Mutations in a minibinder against a Chloroflexota GAF domain-containing protein

Target, a GAF domain-containing protein from Chloroflexota: MGYICQRSAYTRSPMITLLPDPTIEALMDDIDAARATSYPLLLSVRRIEGGPPSAPAEVLDALAAEEGYSQLGANWVEVPRRIAAKILTHLIASELAYPAEVVDQAAAEELAGRFLALFEQGARYFTNGACSGPFAIYDVAGEEVLGWRSISAAPFDNGVIGLAAERVGMLWAEDAL

Starting minibinder, 76 residues: MKRKRTYAVLIEIMEYYFVYPPETIKEIIDKALEILKEKGINPDDLTEKEVILYFGQAIKELGEPGYIRIGVKPLN

A model of the two together, with the target as the first chain:
Amino acid sequence: MGYICQRSAYTRSPMITLLPDPTIEALMDDIDAARATSYPLLLSVRRIEGGPPSAPAEVLDALAAEEGYSQLGANWVEVPRRIAAKILTHLIASELAYPAEVVDQAAAEELAGRFLALFEQGARYFTNGACSGPFAIYDVAGEEVLGWRSISAAPFDNGVIGLAAERVGMLWAEDAL
Amino acid sequence: MKRKRTYAVLIEIMEYYFVYPPETIKEIIDKALEILKEKGINPDDLTEKEVILYFGQAIKELGEPGYIRIGVKPLN
């Protein structure tokens, strides 16, 4: 466990804490079991302390930093829930660097749905971009998203962060040698 | 599948899976070949997935954002 990322004296970091929850643990176990022949995914869900965030990027960056990832700041891409579902399904069904299916689409869709169900209906969803799926992605303004920005040491990484009033969580894939 | 990974073949793979201008494709391939040389790896021994992963590593080391072509199937 390293040091908390320091911000300037004129800002404060949002406080997010681990959320022990059997539903989250079961989802992680089921994703791991379904993808047994491939690399594991990161599932992390945390409680947001101190009320709704004033700026989504601060909470997204805090979650990324808690998991040892880089922070994207203004470069997080907000996507509609339906696009988040497509990204999540692809993360679960396939590998990022090579278009090979490792989990049936229907099974992957069900698991993606369980991740989305962790967040309330009005939750917002964010990604690092369009990495490898067989679909175009569009942000909440309807603009096509091209490319992705890595937040890990892996040559390919992609995922979704869900942001709700009291909860933030990510499902993340890293594809590496 | 055993294939000779000539520079032209590497360009073909790069153009099939990624979306970059030609000069950037050259930079990425050159960086990937540097990485492979440093590791003592012959590109001819790599699977297509491994080639793609080394291109991804090169993209990161160059500081480029990733741009992948949507909707493609495995080339080989």

In the starting model, the binder's third helix lay across a site built mostly from target loops: nonpolar Ala97, Tyr98, Phe156 and Leu177, acidic Glu95 and Asp175, and the stretch from Ser150 to Pro155. A binder strand ran beside target Leu146 to Trp148. All structures, and all judgments of whether a mutation strengthened, weakened or preserved binding, were computed rather than measured. Each mutant was made from the best binder so far, called the reference, and compared with it.

1. Glutamate went in place of Leu53 and methionine in place of Gly56, both in the third helix. Leu53 had packed against target Ala97, Phe156 and Asp175 to Leu177, while Gly56 had grazed Pro155 and Phe156. The mutant scored far below the starting design and could not be placed reliably on the target. A buried charge near target Asp175, crowding by methionine, or both could have been responsible.

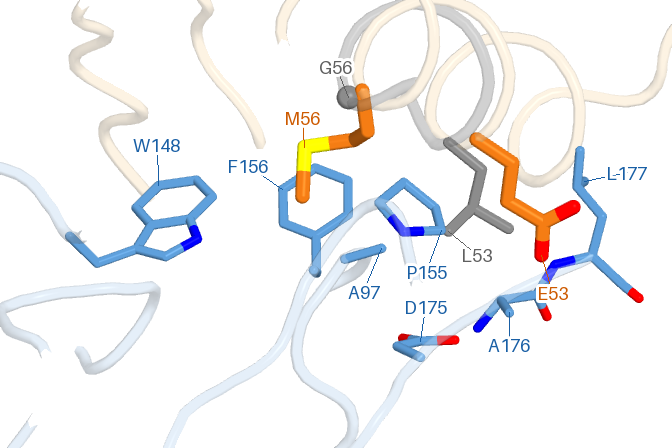
Glutamate in place of Leu53 and methionine in place of Gly56, overlaid on the reference pose, with old side chains gray, new ones orange and target residues, including Phe156 and Asp175, blue. In every panel, a dashed line is a polar contact in that particular model; some don't hold up in repeat predictions, and the text doesn't count them.

2. Alanine in place of Leu53 altered the same contact with target Ala97, Phe156 and their neighbors, this time alone. The predicted effect was strongly negative, and no dependable binding arrangement emerged. A methyl group was probably too small to cover the surface that leucine had buried.

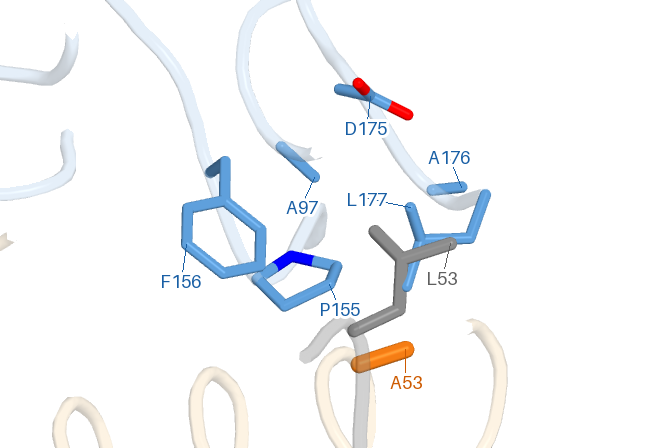
Alanine in place of Leu53, with target Ala97, Phe156 and Leu177.

3. This mutant had lysine in place of Glu48, which had rested on target Tyr98, and serine in place of Lys60, which had hydrogen-bonded to target Ser150 and the Ser152 backbone. It underperformed badly in silico, leaving its contacts uncertain. Serine may have been too short for those bonds, although the charge reversal could also have mattered.

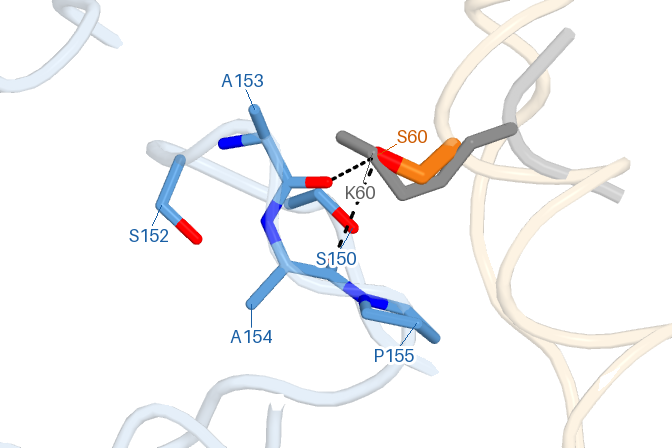
Serine in place of Lys60, with target Ser150 and Ser152 to Pro155.

4. Threonine in place of Tyr17, in the first helix, accompanied phenylalanine in place of Tyr67, in the strand. Tyr17 had brushed target Tyr98 and Pro99, and Tyr67 had lain against Leu146 and Gly147. The pair was predicted to destabilize the complex severely. No trustworthy pose remained, and the old contacts did not explain so large a loss.

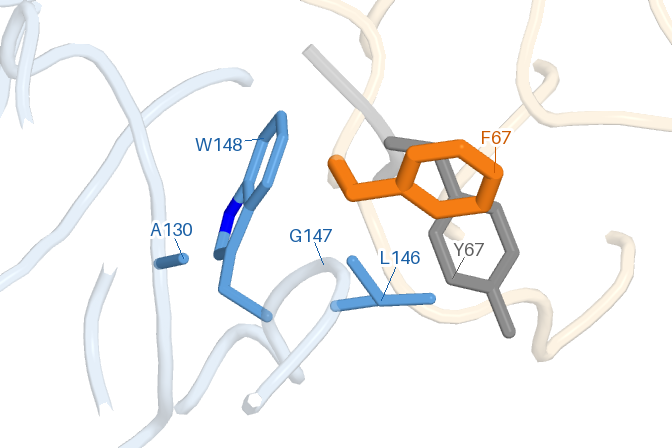
Phenylalanine in place of Tyr67, with target Leu146 to Trp148.

5. The third helix received alanine in place of Lys49 and leucine in place of Glu50. Lys49 had formed salt bridges with target Glu95 and Asp175, whereas Glu50 had only skimmed Leu177. This mutant scored far below the reference, with no reliable pose. Losing the charge pairing seemed the likelier cause, but neither mutation was tested alone.

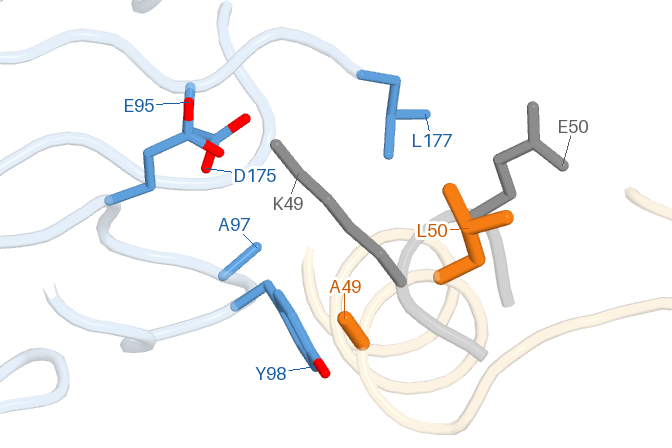
Alanine in place of Lys49 and leucine in place of Glu50, with target Glu95, Asp175 and Leu177.

6. Glutamine in place of Tyr67 removed the ring lying on target Leu146 and Gly147. The predicted effect was about neutral, and the reference was kept. Glutamine made only glancing contact with target Gly147 and Trp148, while binder Ile68 gained contact with target Phe156. The ring appeared dispensable, which cast suspicion on the loss of Tyr17 in mutant 4.

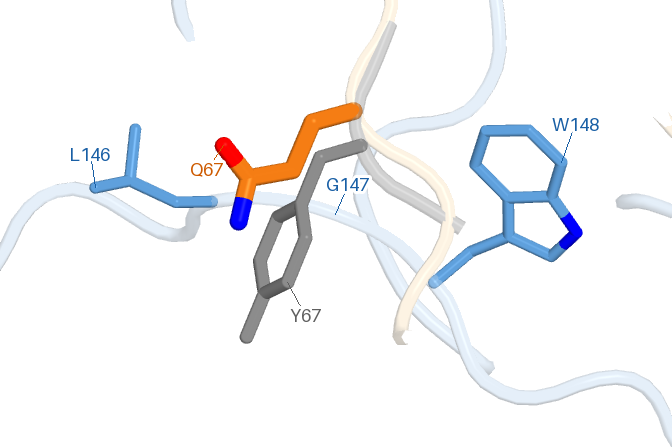
Glutamine in place of Tyr67, with target Leu146 to Trp148.

7. Methionine went in place of Ile68, a strand residue touching target Ser132 and Trp148, and glutamine in place of the terminal Asn76, which had grazed target Tyr98. The mutant scored far above the starting design and became the reference. Met68 contacted target Trp148 and Phe156, binder Gly71 gained a backbone hydrogen bond with target Gly133, and Gln76 made no lasting contact. Flexible methionine plausibly fitted the two aromatic rings better, though its contribution was not isolated.

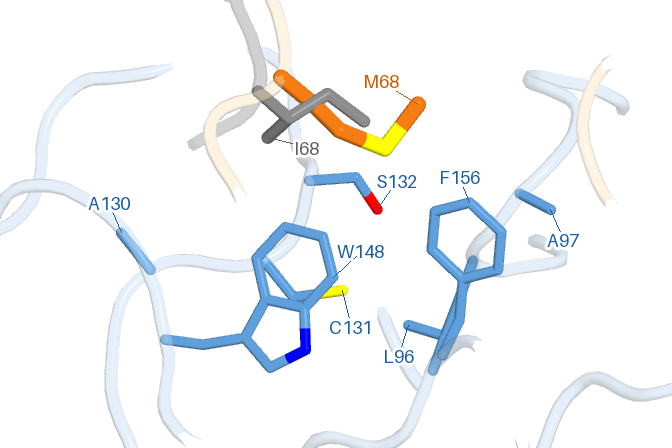
Methionine in place of Ile68, with target Ser132, Trp148 and Phe156.

8. Tyrosine in place of Lys60 was paired with leucine in place of Pro65. The lysine had bonded to target Ser150 and Ser152, and the loop proline had lightly touched Trp148. A large destabilization was predicted, and the binder's position became uncertain. A rigid ring may have been unable to reproduce lysine's bonds, or losing proline may have loosened the loop.

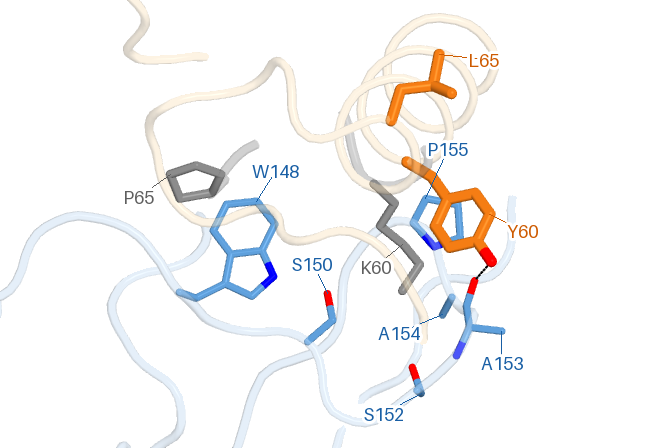
Tyrosine in place of Lys60 and leucine in place of Pro65, with target Trp148, Ser150 and Ser152.

9. Tyrosine went in place of Leu53, which had covered target Ala97 and Phe156, and isoleucine in place of Lys60, the partner of target Ser150 and Ser152. In silico, the mutant underperformed by a wide margin and had no convincing pose. Tyrosine may have been too bulky, and isoleucine's side chain could offer no hydrogen bond.

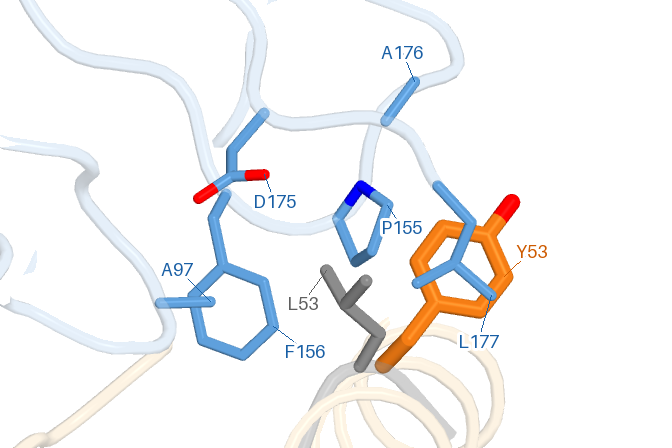
Tyrosine in place of Leu53, with target Ala97, Phe156 and Asp175.

10. This mutant carried tyrosine in place of Lys49, which had paired with target Glu95 and Asp175, and valine in place of Met68, which had touched target Trp148 and Phe156. The predicted effect was large and negative. Tyrosine hydrogen-bonded to both acids but lacked the charge for salt bridges. Valine met target Ser132 and Trp148 but missed Phe156, and binder Gly71 lost its backbone bond. Either the missing charge or the shorter reach could have accounted for the decline.

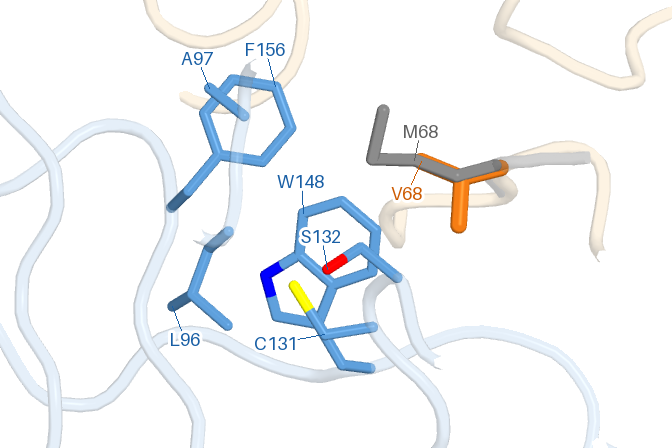
Valine in place of Met68, with target Ser132, Trp148 and Phe156.

11. Isoleucine went in place of Gly56, where the third helix had just brushed target Pro155 and Phe156. This single mutation was predicted to destabilize the complex greatly, and no reliable pose was found. Glycine probably let the helix approach closely, leaving no room for a large side chain, a reading also consistent with mutant 1.

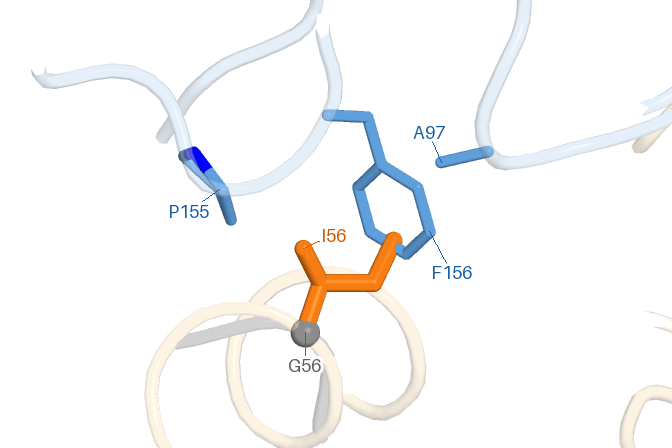
Isoleucine in place of Gly56, overlaid on the reference pose, with target Ala97, Pro155 and Phe156.

12. Phenylalanine in place of Ile52 came with threonine in place of Lys60. Ile52 had rested on target Ala97, Tyr98 and Phe156, and Lys60 had bonded to Ser150 and Ser152. The mutant scored far below the reference. Phe52 lost target Tyr98, and Thr60 bonded to the backbone of target Ala154 and Pro155 instead of the serines. Binder Leu53 and Gln57 gained contact with target Pro155, but binder Gly71 lost its backbone bond, suggesting a shift to a less favorable fit.

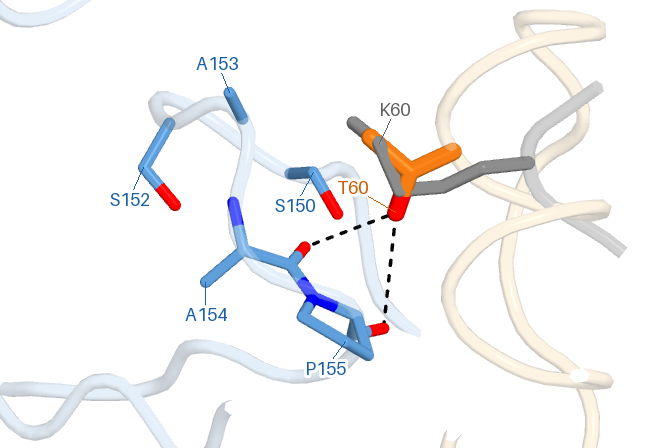
Threonine in place of Lys60, with target Ser150 and Ser152 to Pro155.

13. Leucine went in place of Phe55 in the third helix, and arginine in place of Leu75 in the tail. Neither old residue had touched the target consistently. The mutant outperformed the reference in silico and replaced it. Leu55 still made no stable contact, Arg75 grazed target Tyr98, and the backbone of binder Gln76 gained a hydrogen bond to that tyrosine. A better-seated tail may have helped, though the mutations' effects could not be separated.

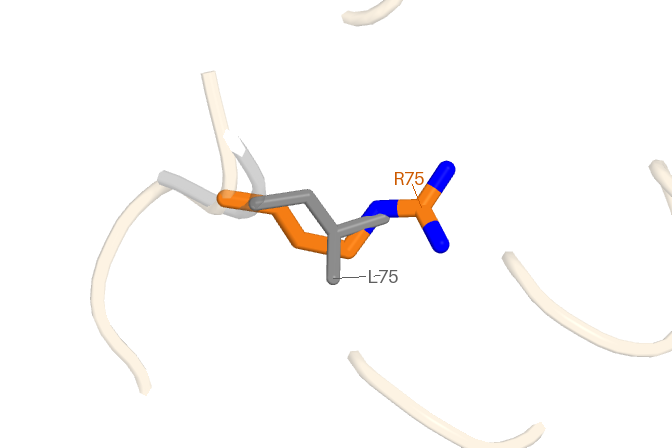
Arginine in place of Leu75, with no target residue near enough to draw.

14. Leucine in place of Tyr67 was combined with tyrosine in place of Pro74. Tyr67 had lain on target Leu146 and Gly147, and Pro74 on target Tyr98 to Ala100. The predicted effect was negative. Leu67 kept target Leu146, but Tyr74 found no lasting contact, and binder Met68 and Ile70 lost some packing. Since position 67 had tolerated glutamine, losing the tail's proline seemed the likelier cause.

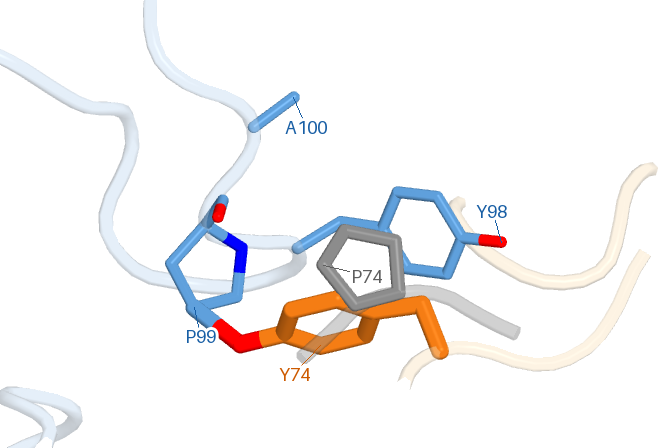
Tyrosine in place of Pro74, with target Tyr98, Pro99 and Ala100.

15. Leucine went in place of Glu64, a loop residue without persistent target contact. The mutation was predicted to stabilize the complex and was kept. Leu64 also stayed off the target, but binder Tyr17, Val19 and Tyr67 gained contacts with target Pro99, Val145 and Ala130, respectively, while binder Lys60 and Tyr67 lost some earlier packing. The benefit was presumably indirect, and the contacts did not clearly explain it.

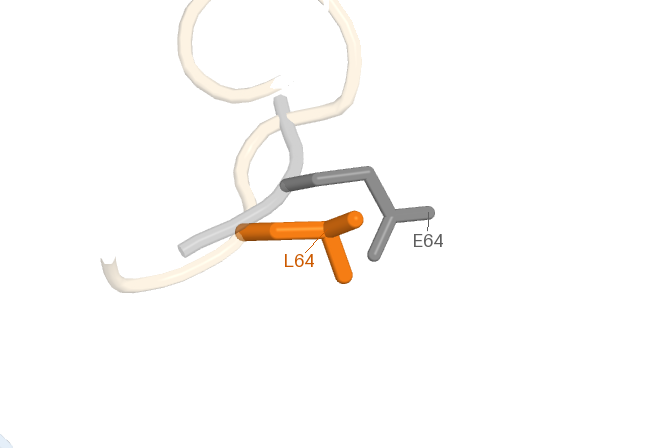
Leucine in place of Glu64, with no target residue near enough to draw.

Mutant 15 was the best design overall and scored far above the start, carrying Leu55, Leu64, Met68, Arg75 and Gln76.

Final sequence: MKRKRTYAVLIEIMEYYFVYPPETIKEIIDKALEILKEKGINPDDLTEKEVILYLGQAIKELGLPGYMRIGVKPRQ

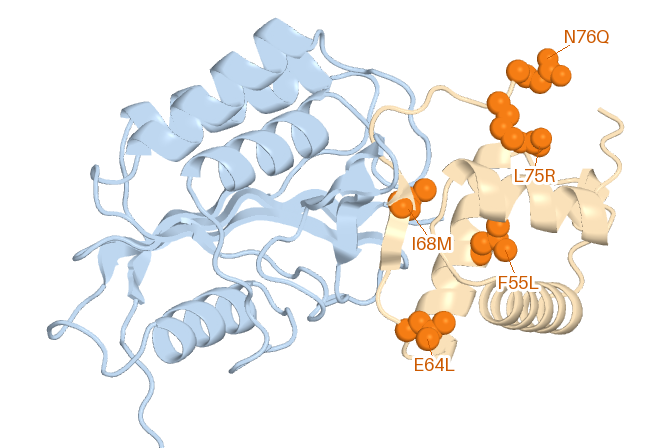
The final complex, with the target pale blue, the binder pale orange and side chains that differ from the start as orange spheres.

The final interface was predicted with confidence. Binder Gly66, Met68 and Ile70 formed backbone hydrogen bonds with target Trp148, Leu146 and Glu144, respectively, and binder Arg69 made a salt bridge with target Glu143. The earlier bond from binder Gly71 was not among the final contacts.

Along the binder's third helix, the predictions favored a positive charge at 49 for target Glu95 and Asp175, medium-sized aliphatic side chains at 52 and 53 for target Ala97 and Phe156, glycine at 56, and a long hydrogen-bond donor at 60 for target Ser150 and Ser152. Beyond the helix, they favored methionine at 68 against target Trp148 and Phe156, and proline at 74 against target Tyr98 and Pro99, while position 67 tolerated glutamine. Single mutations supported leucine at 64 and argued against shrinking Leu53 or adding bulk at Gly56. Replacing Tyr17, Lys49, Ile52, Lys60, Met68 or Pro74 also looked unfavorable, but that evidence came only from paired mutations.